The target was a bacterial acetyltransferase of the GNAT family, whose members typically transfer an acetyl group from acetyl-coenzyme A to a substrate. Its binding site combined helices and loops rich in aromatic side chains with strands bearing acidic and polar groups. The binder was a helical miniprotein of 94 residues.

Target sequence: MQIKPCTLLDDKTISELIEIWDKAVRSSHFFLSEKDIAFFKPLICNQYFKAVKLFVIHDEYNKIAAFLGLSDHMVEMLFVHPAQQGKGYGSALLEFAYTKKGIGRVDVNEENQQGLNFYLNKGYEIIGRDEFDPQRKAFPILHLKKA

Starting binder sequence: SRESSISDEDRQAIIADLEALFRAMGRMTPAEALDAQLRILAIAESRVRDPNSLDAEIIRHHRALIRKLKRSPRATGDDVMFLFLLIYFHFKRR

In the starting complex, the binder's third helix lay along target Phe31, Leu32, Asp36, Phe39, Phe40 and Leu43. Its fourth helix reached from target Trp21, Val25 and His29 to Gln47 and Tyr48, while its first two helices met target Arg136, Phe139 and Ile141. All structures and outcomes here were predicted by computation, and none was measured. Each variant carried replacements in the binder and was compared with the baseline, meaning the best design up to that point.

The variant p.Phe22Arg + p.Phe82Tyr performed about as well as the baseline in silico and was not kept. In the binder's first helix, Phe22 had rested against target Ile141, whereas Arg22 formed a salt bridge with target Glu76. In the fourth helix, Tyr82 preserved the packing of Phe82 against target Val25, His29 and Leu32, and hydrogen-bonded to Trp21 where the phenylalanine had packed. Together, these new polar interactions brought no net advantage.

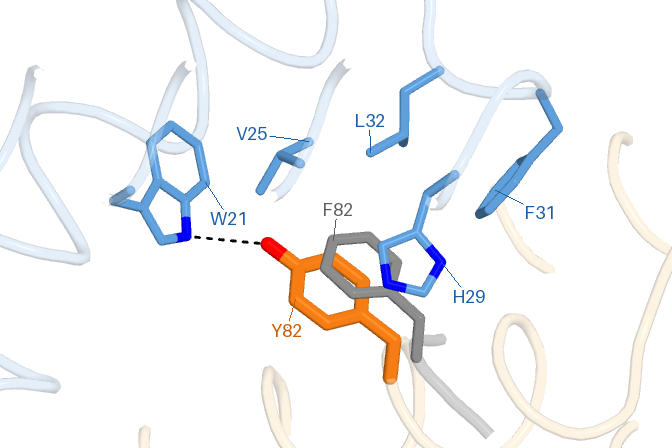
The p.Phe82Tyr replacement, with the old side chain in gray, the new one in orange, and target Trp21, Val25, His29, Phe31 and Leu32 in blue. In every panel, a dashed line is a polar contact in that particular model; a bond that most other predictions lack is treated as absent in the text.

With p.Phe82Gln + p.His90Gln, the design underperformed by a wide margin in silico. Both replacements removed rings from the fourth helix: Phe82 had occupied the target pocket around Trp21 and Val25, and His90 had leaned on target Tyr48. The variant could not be placed reliably on the target, so lost aromatic packing was only a plausible cause, and neither replacement could be singled out.

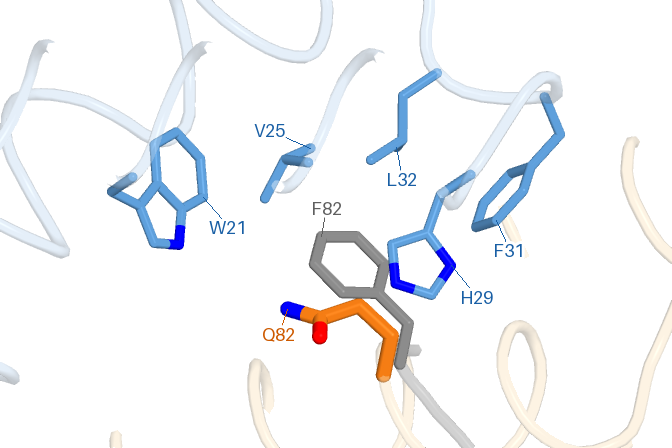
The p.Phe82Gln replacement beside target Trp21, Val25, His29, Phe31 and Leu32.

The single replacement p.Leu83Tyr greatly underperformed the baseline in silico. Leu83, in the fourth helix, had packed against target Phe31, and with tyrosine there was no dependable model of the complex. A longer, rigid side chain ending in a hydroxyl may not have fitted the space that leucine filled.

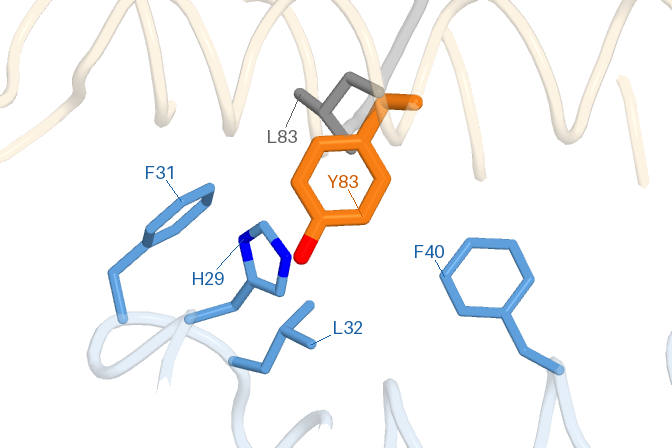
The p.Leu83Tyr replacement with target His29, Phe31, Leu32 and Phe40.

Combining p.Arg23Glu + p.Ile58Thr made no appreciable difference in silico, and the baseline stood. Position 23 in the first helix only grazed target Asp130, whichever charge it carried. In the third helix, Ile58 had packed against target Phe39 and Leu43, which the smaller, more polar threonine scarcely reached. Binder Leu86 also lost contact with target Tyr48. The contacts did not explain why these losses were tolerated.

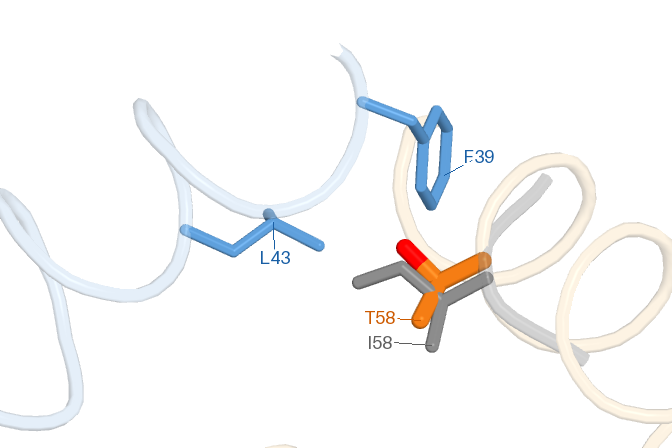
The p.Ile58Thr replacement opposite target Phe39 and Leu43.

The pair p.Ile58Val + p.Arg93Ala outperformed the starting design in silico and became the baseline. Valine, shorter than isoleucine but still nonpolar, maintained the packing on target Phe39 and Leu43. Near the end of the fourth helix, Ala93 still touched target Gln47 but gave up the arginine's hydrogen bond to it and its contact with target Ala51. Elsewhere, binder Met25 gained packing on target Ile141, and binder Met28 a backbone hydrogen bond to target Phe139. A small adjustment across the interface may have helped, though neither replacement was tested alone.

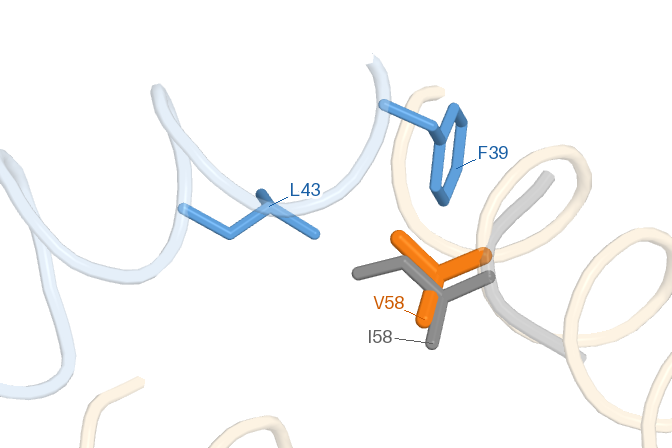
The p.Ile58Val replacement opposite target Phe39 and Leu43.

Introducing p.Leu65Glu gave a variant that underperformed in silico. From the third helix, Leu65 had contacted target Phe31, Leu32, Asp36 and Phe40. Glutamate retained only the contact with Asp36, bringing like charges together. Repulsion and lost hydrophobic packing probably both contributed.

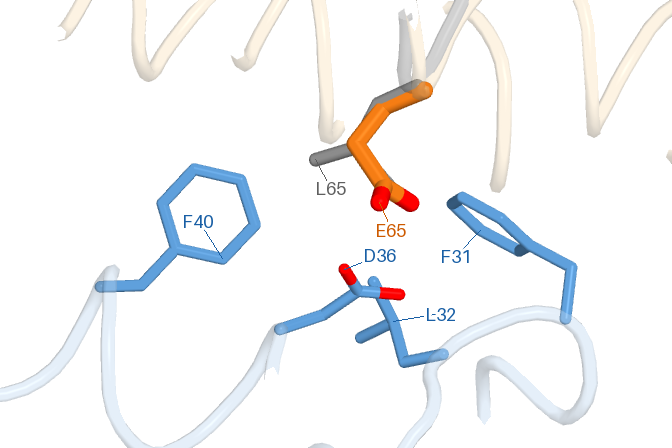
The p.Leu65Glu replacement among target Phe31, Leu32, Asp36 and Phe40.

The variant p.Phe82His underperformed the baseline in silico. Where phenylalanine had spanned target Trp21, Val25, His29 and Leu32, histidine packed against His29 alone, and the backbone bond from binder Met28 to target Phe139 disappeared. Aromatic character was apparently insufficient when the ring was smaller and more polar.

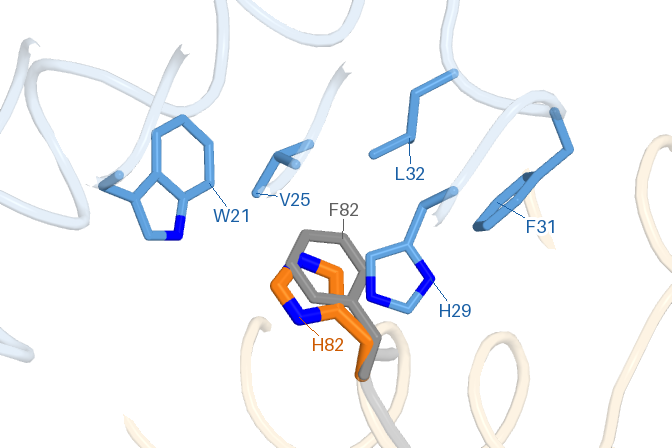
The p.Phe82His replacement with target Trp21, Val25, His29, Phe31 and Leu32.

Together, p.Phe22Arg + p.Pro30Asn + p.His90Tyr outperformed the baseline in silico, and all three were carried forward. Arg22 exchanged packing on target Ile141 for salt bridges with target Glu76 and Asp107 and a backbone hydrogen bond to His143. In the second helix, Asn30 only skimmed target Phe139, on which proline had rested. Tyr90 packed against target Leu43 and Tyr48, in place of the histidine's hydrogen bond to Gln47 in the baseline. Charge pairing and broader aromatic contact were both plausible benefits, but Arg22 had earlier appeared in a neutral variant, and the credit could not be divided.

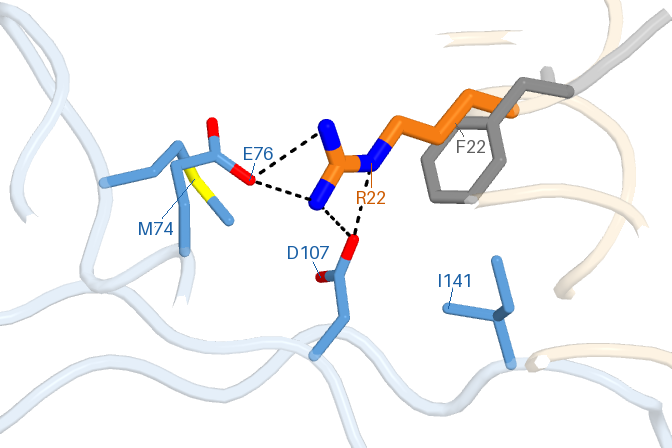
The p.Phe22Arg replacement near target Met74, Glu76, Asp107 and Ile141.

A design bearing p.Leu54Glu + p.Leu65Tyr underperformed in silico. Position 54 of the third helix made only glancing contact with target Leu43 before and after. Tyr65 met the same target residues as leucine, namely Leu32, Asp36 and Phe40, but hydrogen bonds were lost from binder His61 to target Asp36 and from binder Lys68 to the target Phe31 backbone. The bulkier ring may have displaced its neighbours, although a cost from Glu54 could not be excluded.

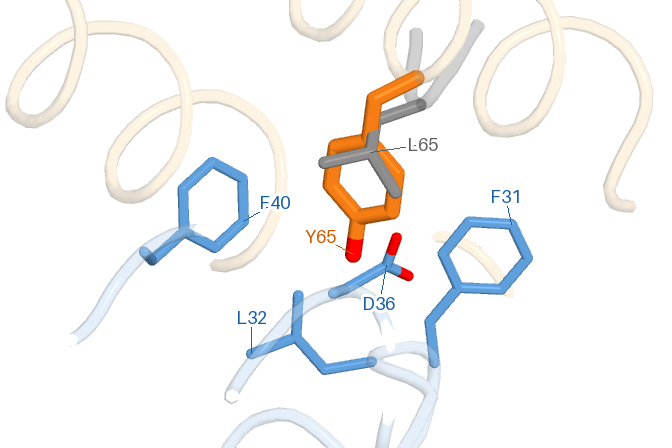
The p.Leu65Tyr replacement among target Phe31, Leu32, Asp36 and Phe40.

The replacement p.Asp78Glu left performance essentially unchanged in silico and was not adopted. Asp78, in the fourth helix, had touched target His29 and Asn112 and made a backbone hydrogen bond to Asn109. Glutamate kept that bond, packed against both asparagines and added a hydrogen bond to Asn112. Such a bond can yield little, because its partners must give up interactions with water.

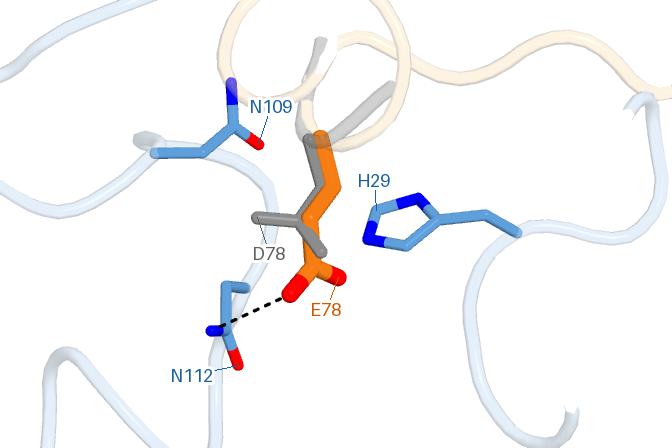
The p.Asp78Glu replacement beside target His29, Asn109 and Asn112.

The combination p.Met28Leu + p.Asp79His underperformed severely in silico. Binder loop position 28 was marginal to the interface with either side chain. In the fourth helix, Asp79 had hydrogen-bonded to target His29 and touched Phe31; histidine instead bonded to the target Ser28 backbone and lay against His29, Phe30 and Phe31. Binder Met81 also lost its packing on target Val108. The ring may have disturbed the seating of the helix, but its effect was not isolated.

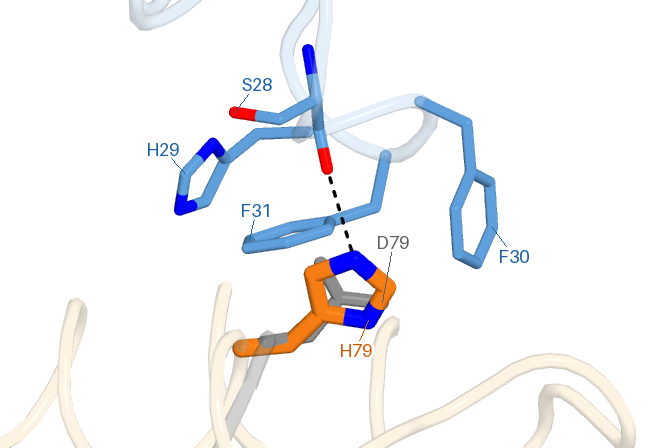
The p.Asp79His replacement with target Ser28, His29, Phe30 and Phe31.

On its own, p.Phe89Leu outperformed the baseline in silico and was retained. Phe89, in the fourth helix, had contacted target Tyr48, Val52 and Glu76. Leucine kept Tyr48 and Val52, while binder Leu85 took up the contact with Glu76 and binder Leu54 settled against target Leu43. The smaller hydrophobic side chain probably allowed a better fit, even though binder Gly77 lost its backbone hydrogen bonds to target Asn109 and Glu111.

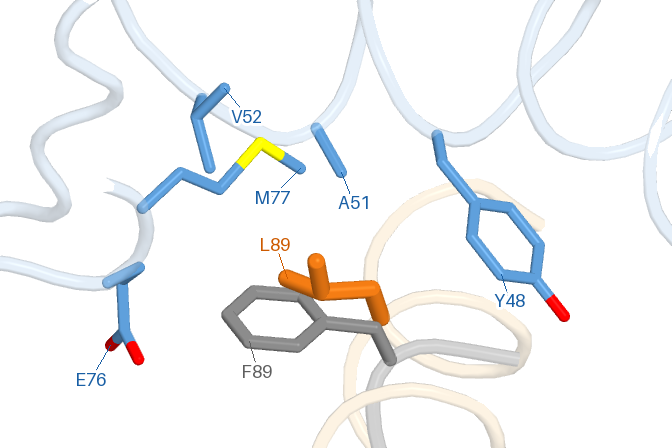
The p.Phe89Leu replacement near target Tyr48, Ala51, Val52, Glu76 and Met77.

With p.Phe82Arg, the binder underperformed in silico. Arginine abandoned the phenylalanine's contacts with target Trp21, Val25, His29 and Leu32, hydrogen-bonding to Ser28 and lying against Phe30 instead. The bond between binder Asp79 and target His29 was also lost. The largely nonpolar pocket seemed poorly suited to a charged group.

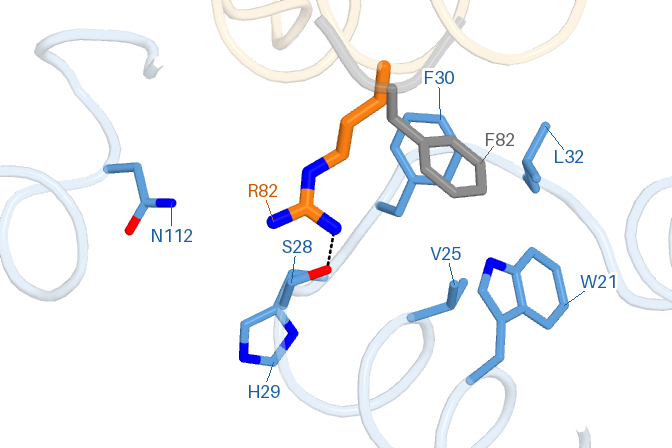
The p.Phe82Arg replacement with target Trp21, Val25, Ser28, His29, Phe30, Leu32 and Asn112.

The variant p.Leu69Val roughly matched the baseline in silico and did not displace it. Both side chains packed from the third helix onto target Phe31, which now also met binder Leu65 and Phe82. A shorter aliphatic group appeared adequate here.

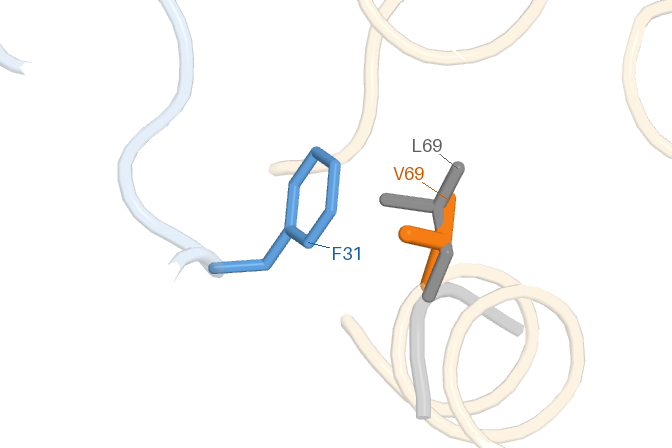
The p.Leu69Val replacement next to target Phe31.

The set p.Arg22Thr + p.Met25Ser + p.Met28Val underperformed in silico. Thr22 hydrogen-bonded to target His143 but lacked the arginine's salt bridges to Glu76 and Asp107, and Ser25 lost the methionine's packing on target Ile141. Val28 engaged target Lys137, Ala138 and Phe139, in a loop that Met28 had only brushed. The binder shifted on the target, and its new contacts apparently failed to compensate for those lost from the first helix. No single replacement could be held responsible.

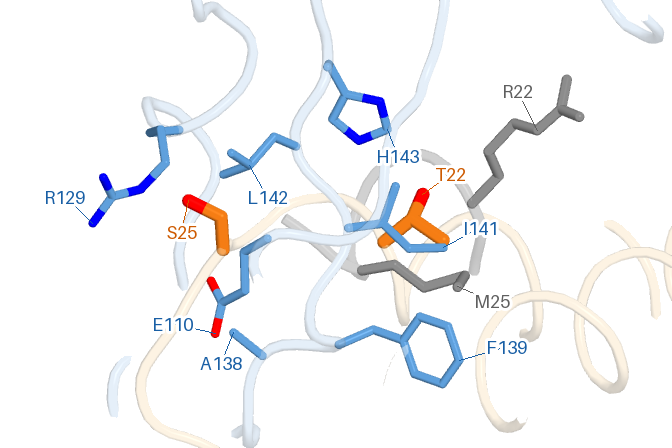
The p.Arg22Thr + p.Met25Ser replacements near target Glu110, Arg129, Ala138, Phe139, Ile141, Leu142 and His143.

Making p.Met28Leu + p.His61Thr + p.Asp79His produced a design that greatly underperformed in silico. Leu28 had no persistent contact with the target. In the third helix, Thr61 preserved packing on target Phe39 and Phe40 but lost the histidine's hydrogen bond to Asp36. His79 again traded the bond to target His29 for one to the Ser28 backbone. Since the other two replacements had already fared poorly together, the result said little about Thr61 itself.

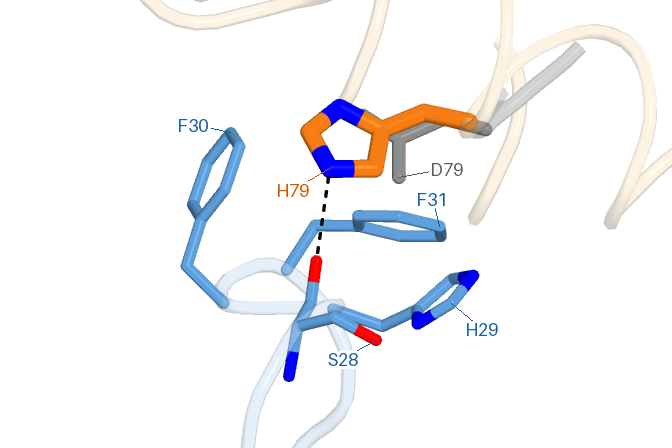
The p.Asp79His replacement beside target Ser28, His29, Phe30 and Phe31.

The replacement p.Asp79Asn was on a par with the baseline in silico, so aspartate stayed. Asparagine kept the hydrogen bond to target His29 and the contact with Phe31, adding a bond to the target Ser28 backbone. This suggested that compact shape and hydrogen bonding mattered more here than negative charge.

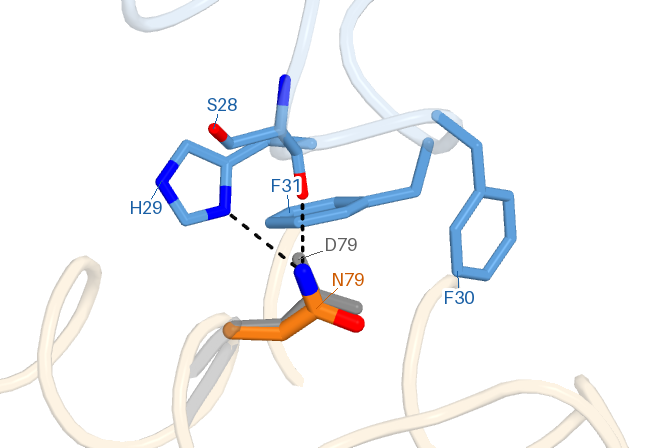
The p.Asp79Asn replacement beside target Ser28, His29, Phe30 and Phe31.

The variant p.Asn30Leu + p.Asp79His + p.Met81Gln underperformed the baseline in silico. Leu30 lost the asparagine's contact with target Pro140, and His79 once more lacked the hydrogen bond to target His29. In the fourth helix, Met81 had stretched across target Asp107, Val108, Asn109 and Ile141, whereas the more polar glutamine retained only Ile141. The salt bridge from binder Lys68 to target Asp36 also broke. Any of these losses could have contributed.

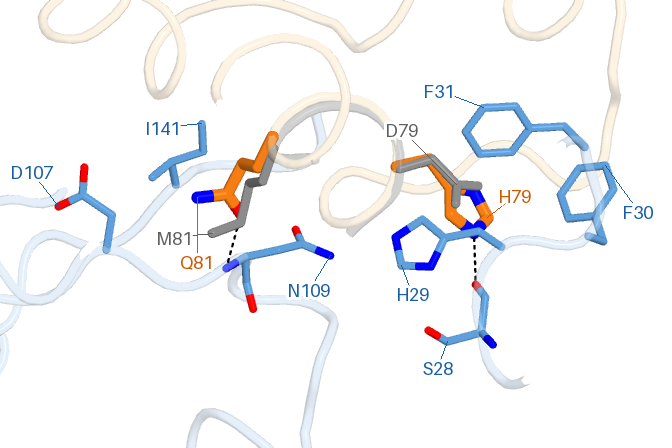
The p.Met81Gln + p.Asp79His replacements with target Ser28, His29, Phe30, Phe31, Asp107, Asn109 and Ile141.

The best design overall carried p.Phe22Arg + p.Pro30Asn + p.Ile58Val + p.Phe89Leu + p.His90Tyr + p.Arg93Ala. It far outperformed the starting design in silico, and its interface was predicted with confidence.

Final binder sequence: SRESSISDEDRQAIIADLEALRRAMGRMTNAEALDAQLRILAIAESRVRDPNSLDAEVIRHHRALIRKLKRSPRATGDDVMFLFLLIYLYFKAR

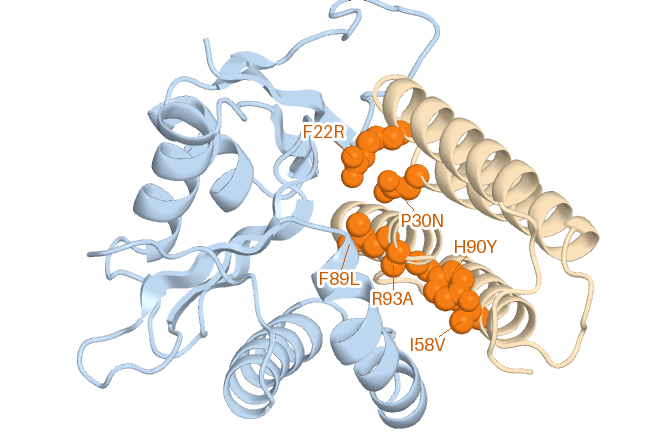
The whole final complex, with the target in pale blue, the binder in pale orange, and side chains that differ from the start as orange spheres.

Against this target, the predictions favored a closely fitted hydrophobic face on the binder's third and fourth helices. Binder position 82 called for a large aromatic ring against target Trp21, Val25, His29 and Leu32: phenylalanine served, tyrosine appeared tolerable, and histidine and arginine did worse. Leucine suited binder positions 65, 83 and 89, where variants with larger aromatic rings fared less well, and valine sufficed at 58 and 69. Binder Met81 on the target strands and Tyr90 against target Tyr48 belonged to the favored arrangement, although neither was tested alone.

Around that face, the predictions favored complementary polar groups: a compact aspartate or asparagine at binder position 79 for target His29, binder His61 and Lys68 for target Asp36, and, on evidence from combined replacements, binder Arg22 for target Glu76 and Asp107. They disfavored an acid at binder position 65, beside target Asp36, and every combination containing binder His79. Extra hydrogen bonds did not by themselves improve predicted binding, and seemed less valuable than keeping side chains of suitable size on the target's nonpolar surfaces.